Nanobody variants against a Maritalea cupin domain

The target is the Cupin 2 conserved barrel domain-containing protein from Maritalea: MRVKFDDLLEKLPGPATRKWPNGVWFAPAFNSDTLSVQLYTPKTGTYPTPPGVNIIYLAIRGRADVSISGVRHDMQIGDVVPVEADVPHEFVSFTSDFAVYVVFWRSLAQIKKREKAKAEAKRKAEENA

The starting nanobody, numbered sequentially along its chain: QVQLQESGGGLVQPGGSLRLSCAASGTSLEIIETGWYRQAPGKERELVASIDMFNDTDYAESVEGRFTISRDNVKNTLYLQMNSLKPEDTAMYYCRDSFTDSWGQGTQVTVSS

In silico complex, binder last:
């Protein structure tokens, strides 16, 4: 299976929405039970990340500065920038052609912790029934 | 435009089953999280079931074991299989994509003898 960068890029932007007035600049490339790969071509520095999910950014075009916990890092083609779950980050500047693959992933420990939390919540709910 | 179109609602007797569908266009349901919400007359809209980009699902306590959420990524369609329906399940059911904060128009489910 092969997903082509140009095919993903042609889907962008998705139409404007109330939350994304400048359009949707994400296109899914691959999803599985433990990871998701999406093409992202930011037009704003803000990206709402899901809680409890680790991120890896893989720069494929252009340049950016990314702020991670308030510290700026230069990001060039071929760079790999991991961001642990729930760590604040923001693309603070970027070239107009900047493109990045975003890998969302969960470790086995995070999956087990989530499953345990769901089992505990269900047990408490049954005690109150 | 992003559009979410629900279908599959209707009138059913207690103990019956229905399958709701939500066809999405203009966005992918795989990006962050999508789900089903419901609103009964005089009540607040509440989450019924959700599925995220990893196919991890969550359910409201009141529907656990009776309802199953699923997603067909090829058809870009979200489903809710509702079994063992009760009068308390009567509500307008809405599909929501959390990434775009988009809602469908809703489909009515009425469970009555």
């Amino acid at each position: 299976m092969r997903v082509k960068f140009d095919d993903l890029l042609e889907k962008l932007p998705g139409p404007a929405t109330r939350k994304w007035p400048n359009g949707v600049w994400f296109a899914p490339a691959f999803n599985s039970d433990t990871l998701s790969v999406q093409l992202y071509t930011p037009k704003t520095g803000t990206y709402p990340t899901p809680p409890g999910v680790n991120i890896i950014y893989l720069a494929i075009r252009g340049r950016a500065d990314v702020s991670i916990s308030g510290v700026r890092h230069d990001m060039q083609i071929g760079d790999v920038v991991p961001v642990e779950a729930d760590v604040p980050h923001e693309f603070v500047s970027f070239t107009s052609d900047f493109a990045v693959y975003v890998v969302f992933w969960r470790s086995l420990a995070q999956i087990k912790k989530r499953e345990k939390a769901k089992a505990e919540a269900k047990r408490k709910a049954e005690e109150n029934a | 435009q992003v559009q979410l179109q629900e279908s599959g609602g209707g009138l059913v007797q207690p103990g019956g089953s229905l399958r709701l569908s939500c066809a999405a266009s203009g966005t992918s349901l795989e990006i962050i999280e999508t789900g089903w919400y419901r609103q009964a007359p005089g009540k607040e809209r509440e989450l019924v079931a959700s599925i995220d980009m990893f196919n991890d699902t969550d359910y409201a306590e009141s529907v656990e074991g009776r309802f199953t959420i699923s997603r067909d990524n090829v058809k870009n369609t979200l489903y809710l299989q509702m079994n063992s329906l009760k009068p308390e399940d009567t509500a307008m059911y809405y599909c929501r994509d959390s990434f775009t904060d988009s809602w469908g128009q809703g489909t009515q489910v009425t469970v009555s003898s």

All structures and binding outcomes here are predictions from modeled complexes, not measurements.

Q: Binder Asp101, in CDR3, forms a salt bridge with target Arg18 and rests against Lys19. How does p.Asp101Phe affect predicted affinity?

A: It decreases, so the starting design remains the template, the best design so far. The variant cannot be placed reliably on the target. An uncharged ring probably suits these basic neighbors less than a carboxylate does.

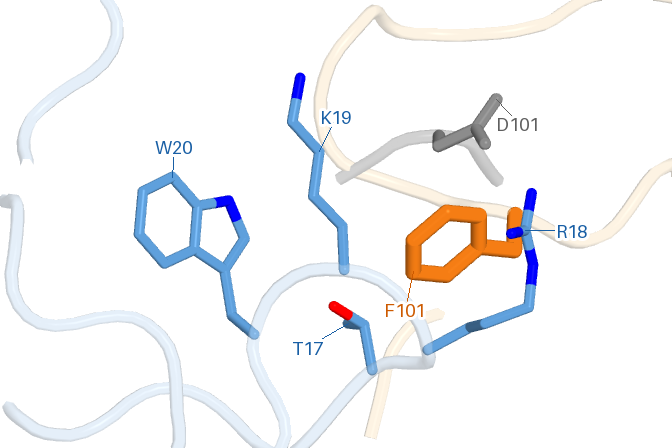
The p.Asp101Phe variant, laid onto the earlier pose, near target Arg18 and Lys19, with the old side chain gray, the new one orange and target residues blue. Throughout, dashed lines are the polar contacts of just the one model drawn; the text goes by what most predictions agree on, which may be fewer bonds.

Q: Binder Phe54, in CDR2, lies against target Asp33, Thr34, Leu35, Val53, Phe104, Trp105 and Arg106. What is the call on p.Phe54Met: keep, cut or indifferent?

A: Keep; predicted binding improves, and this becomes the template. Met54 retains all those neighbors except Asp33. A flexible chain may fit this partly hydrophobic site better than a rigid ring, even though binder Ile31 loses a backbone hydrogen bond and Asp56 a salt bridge.

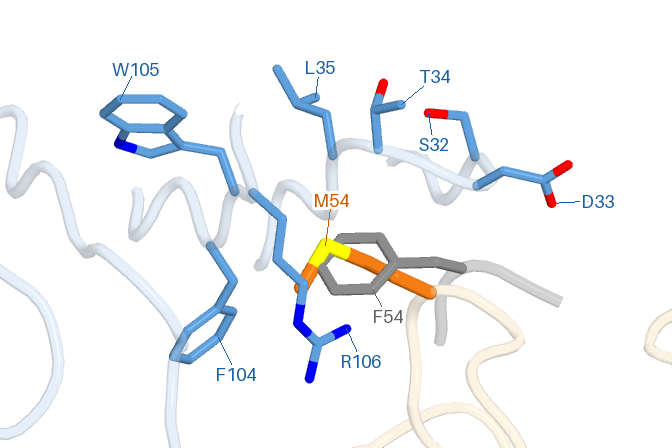
Edit p.Phe54Met among target Thr34, Leu35, Phe104, Trp105 and Arg106.

Q: Binder Glu30, in CDR1, touches target Pro28 and hydrogen-bonds to Asn31. Binder Phe99, in CDR3, contacts target Trp20, Val24, Phe26 and Pro48. Is p.Glu30Gly with p.Phe99Tyr stronger, weaker or unchanged?

A: Weaker, by prediction; both edits are dropped. Tyr99 keeps the ring's contacts, while Gly30 holds only a backbone bond to Asn31, and binder Ile32 leaves target Pro50 and Phe104. Lost packing or a hydroxyl in nonpolar surroundings could be responsible.

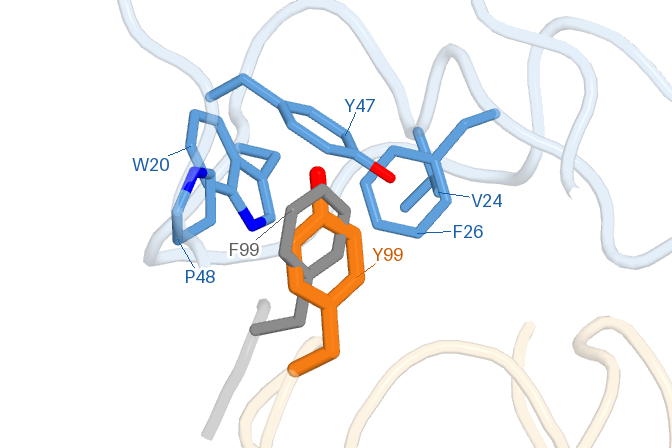
Edit p.Phe99Tyr beside target Trp20, Val24, Phe26 and Pro48.

Q: In CDR1, binder Glu30 meets target Pro28 and Asn31, and Ile32 meets target Pro50 and Phe104. Could you say whether p.Glu30Leu with p.Ile32Asp is favorable?

A: Yes, it is predicted to be, and both edits enter the template. Leu30 keeps only Pro28, and Asp32 just grazes Pro50. Binder Ser98 and Phe99 gain backbone hydrogen bonds to target Lys19, and Ile31 regains its bond to target Gln38. Better seating of the loops may explain the gain, but neither edit can be credited alone.

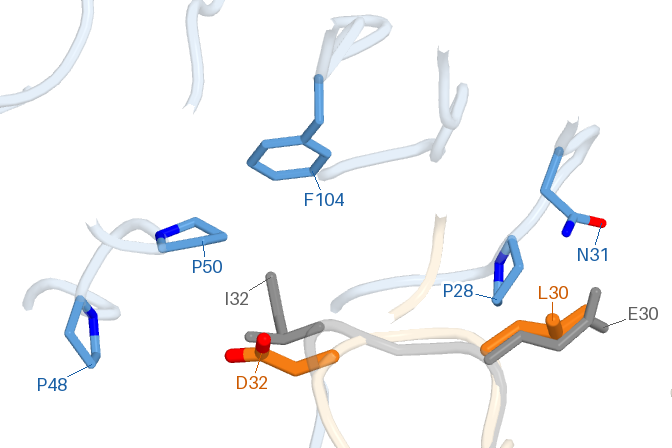
Edits p.Glu30Leu and p.Ile32Asp near target Pro28, Asn31, Pro50 and Phe104.

Q: Binder Leu30 rests on target Pro28, and Met54 occupies the site by target Leu35 and Phe104. Is binding preserved, improved or reduced after p.Leu30Glu with p.Met54Phe?

A: Modeled binding is reduced, and the template stands. Glu30 recovers contact with Asn31, Phe54 reaches Asp33, and binder Asp56 and Asp58 regain salt bridges to target Arg106 and Arg114. These additions do not explain the decline; the ring may again fit less well.

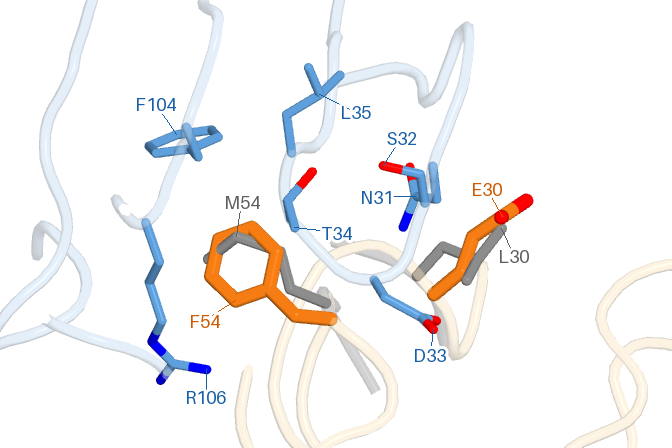
Edits p.Leu30Glu and p.Met54Phe with target Asn31, Asp33, Leu35 and Phe104.

Q: Binder Thr100, in CDR3, sits against target Thr17. Would you tell me whether p.Thr100Glu binds more tightly or more loosely than the template?

A: More loosely, the prediction says, so it is set aside. Glu100 adds a hydrogen bond to Thr17, but binder Ser98 loses its bond to target Lys19, and Phe99 leaves target Phe26. The longer, charged chain seems to unsettle its loop neighbors.

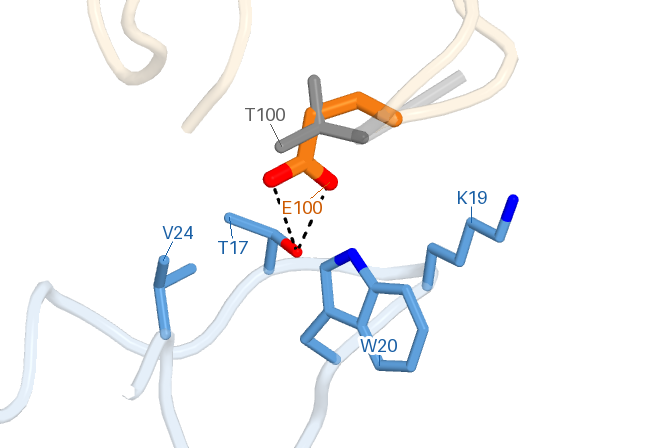
Edit p.Thr100Glu near target Thr17, Lys19 and Trp20.

Q: Binder Gly26, in CDR1, only brushes target Pro15. What effect does p.Gly26Ser have on affinity?

A: Predicted affinity decreases, and glycine stays. Ser26 makes fuller contact with Pro15, but binder Ser28 leaves target Pro28 and Ser98 loses its bond to target Lys19. A small polar group probably gains too little from a proline ring to offset this.

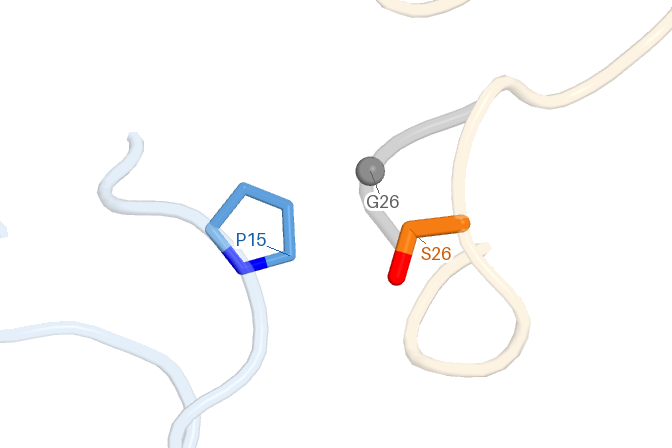
Edit p.Gly26Ser beside target Pro15.

Q: Binder Thr100 leans on target Thr17. Keep, cut or indifferent for p.Thr100Ser?

A: Cut; computed binding worsens. Ser100 still touches Thr17, but binder Val2 no longer does, and both Ser98 and Phe99 lose their backbone bonds to target Lys19. Since glutamate also fares worse, threonine's compact, branched shape may help hold CDR3 in position.

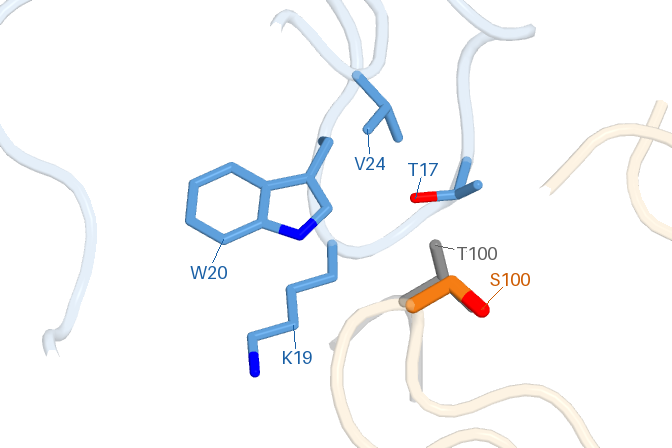
Edit p.Thr100Ser near target Thr17, Lys19 and Trp20.

Q: Binder Ile31, in CDR1, touches target Phe26 and Pro28, and its backbone bonds to Gln38. Where does p.Ile31Val belong: stronger, weaker or no change?

A: It is a weaker predicted binder and is not carried forward. Val31 keeps Pro28 and Gln38 but loses Phe26. Isoleucine's extra carbon probably fills this hydrophobic spot more completely.

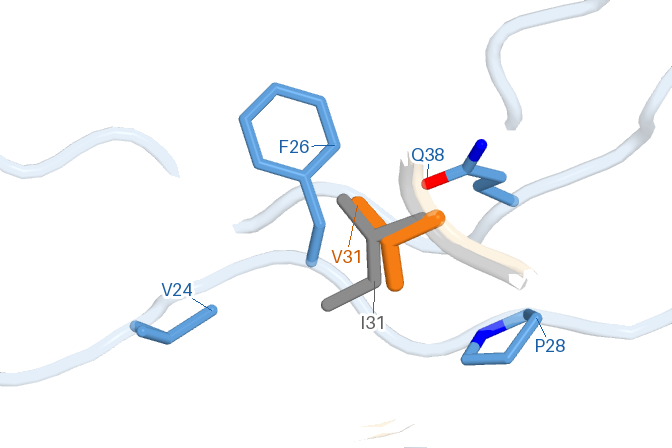
Edit p.Ile31Val with target Phe26, Pro28 and Gln38.

Q: Binder Gly26 skims target Pro15, while Asp58, in CDR2, has no lasting target contact. Is p.Gly26Leu with p.Asp58Ser a favorable change?

A: Yes, favorable in the model; both edits join the template. Leu26 settles against Pro15, and binder Thr27 now meets target Val24. Ser58 has no lasting contact either. Nonpolar packing on the proline, which serine offers little of, is a plausible reason, though a contribution from Ser58 cannot be excluded.

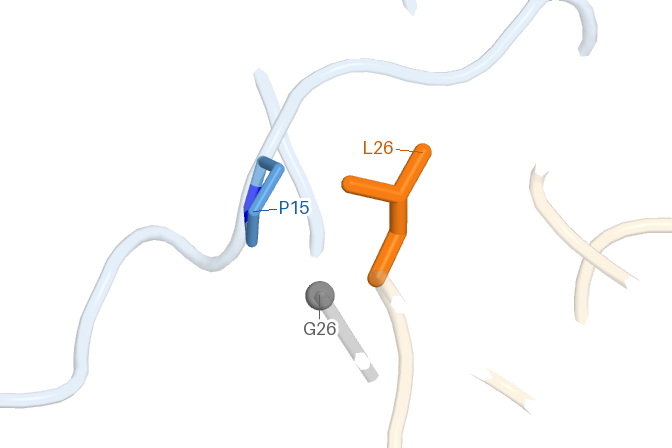
Edit p.Gly26Leu beside target Pro15.

Q: Binder Leu26 covers target Pro15, and Ile31 contacts target Phe26, Pro28 and Gln38. Do p.Leu26Glu and p.Ile31Val together preserve, improve or reduce binding?

A: They are predicted to reduce it, and neither is kept. Glu26 still touches Pro15 and Val31 this time retains Phe26, but binder Thr27 leaves target Val24. Valine has already fared worse alone, perhaps through less snug packing, so the cost of the charge at position 26 is uncertain.

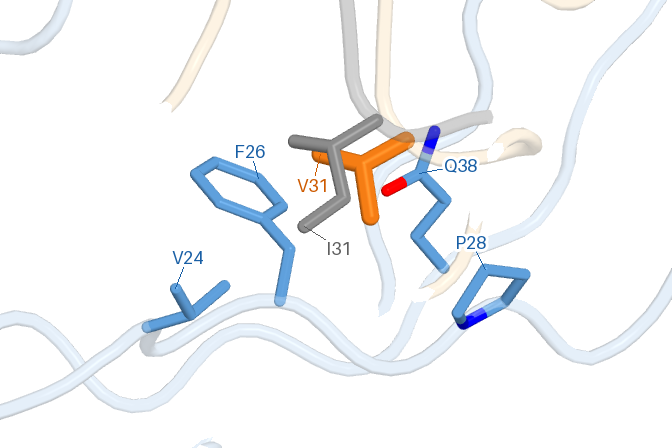
Edit p.Ile31Val with target Val24, Phe26, Pro28 and Gln38.

Q: Binder Met54 nestles among target Thr34, Leu35, Val53, Phe104, Trp105 and Arg106. Does p.Met54Phe by itself bind more tightly or more loosely than the template?

A: More loosely in the model, so methionine stays. Phe54 adds Asp33, and binder Asp56 regains its salt bridge to Arg106. The extra contacts again bring no benefit, supporting the inference that the ring is a poorer fit.

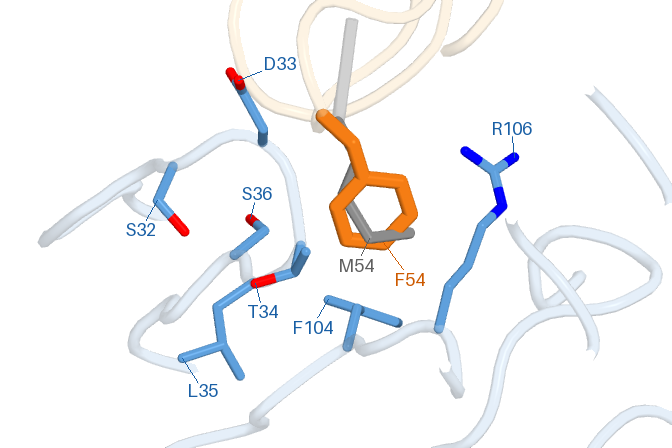
Edit p.Met54Phe among target Asp33, Thr34, Leu35, Phe104 and Arg106.

Q: Binder Phe99 lies against target Trp20, Val24, Phe26 and Pro48, with backbone hydrogen bonds to Lys19 and Trp20. How does p.Phe99Pro affect affinity?

A: Predicted affinity falls sharply, and the template is unchanged. Pro99 touches Trp20 and makes a backbone bond to Thr17 instead, while binder Leu26, Thr27 and Ser28 lose their packing. Proline lacks both the aromatic ring and a backbone NH, which likely undoes an anchor that CDR1 also relies on.

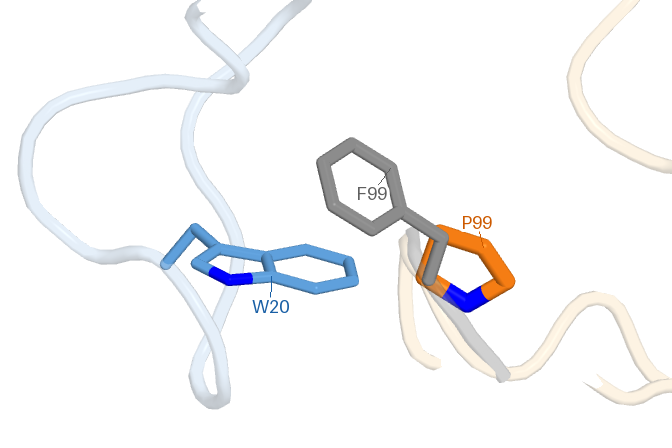
Edit p.Phe99Pro beside target Trp20, with the old binder laid onto the new pose.

Q: Binder Thr27, in CDR1, touches target Val24, and Met54 fills the site by target Leu35 and Phe104. What is the call on p.Thr27Leu with p.Met54Leu?

A: Indifferent; predicted binding is about flat, and the template stays. Leu27 only grazes target Pro15 and Val24. Leu54 trades Thr34 for Ser36, and binder Asp101 forms a salt bridge with target Arg18. Position 54 may accept another aliphatic chain, although the edits could be offsetting each other.

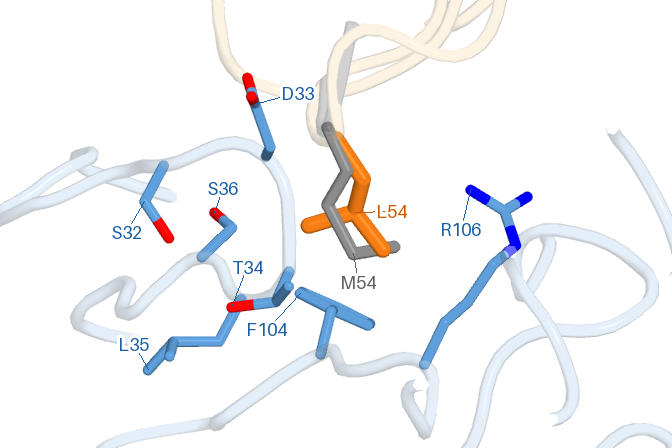
Edit p.Met54Leu among target Leu35, Ser36, Phe104 and Arg106.

Q: Binder Phe99 bonds through its backbone to target Lys19 and Trp20, and its ring meets Trp20, Val24, Phe26 and Pro48. Is p.Phe99Asp stronger, weaker or no different?

A: Much weaker, by prediction, and it is discarded. The binder shifts, leaving Asp99 against only Lys19 and Trp20. Binder Thr27, Ser28 and Leu30 lose their packing, and Glu61 approaches the like-charged target Glu126. New salt bridges elsewhere do not compensate, probably because a small, charged side chain cannot fill the hydrophobic site.

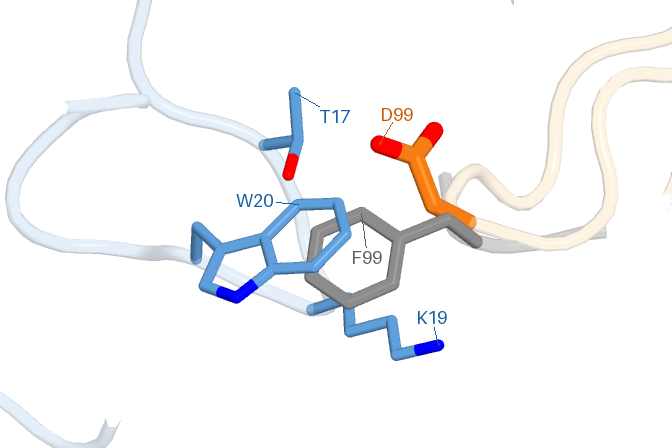
Edit p.Phe99Asp near target Thr17, Lys19 and Trp20, with the old binder laid onto the new pose.

The best design overall carries p.Gly26Leu, p.Glu30Leu, p.Ile32Asp, p.Phe54Met and p.Asp58Ser. It has a confidently modeled interface and is predicted to bind far better than the start.

Its sequence: QVQLQESGGGLVQPGGSLRLSCAASLTSLLIDETGWYRQAPGKERELVASIDMMNDTSYAESVEGRFTISRDNVKNTLYLQMNSLKPEDTAMYYCRDSFTDSWGQGTQVTVSS

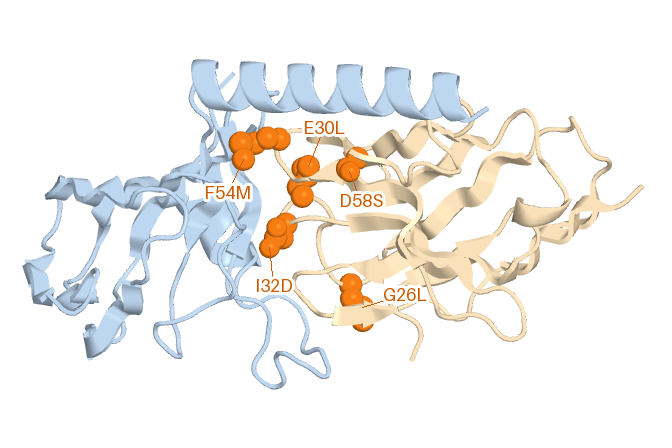
The whole final complex, with the target pale blue, the binder pale orange and the side chains that differ from the start as orange spheres.

Q: What does this target want from a binder?

A: The predictions favor two hydrophobic anchors. Binder position 99 needs a ring, with phenylalanine the best tried, against target Trp20, Val24, Phe26 and Pro48. Position 54 prefers methionine, or possibly leucine, against target Leu35, Val53, Phe104 and Trp105.

Around these, the predictions favor isoleucine at binder position 31, against target Phe26 and Pro28, and threonine at 100, where it appears to support CDR3's backbone bonds to target Lys19. Leucines at binder positions 26 and 30 cover target Pro15 and Pro28, though each arrived with another edit. Binder Asp52 and Asp56 pair with the target's basic Arg106, Arg114 and Lys118, but neither was varied.

The predictions argue against proline or aspartate at binder position 99 above all, and against phenylalanine at 54 or 101, valine at 31, serine at 26, and serine or glutamate at 100. An added hydrogen bond or salt bridge does not by itself improve predicted binding; well-fitted nonpolar packing and an undisturbed CDR3 backbone appear to matter more.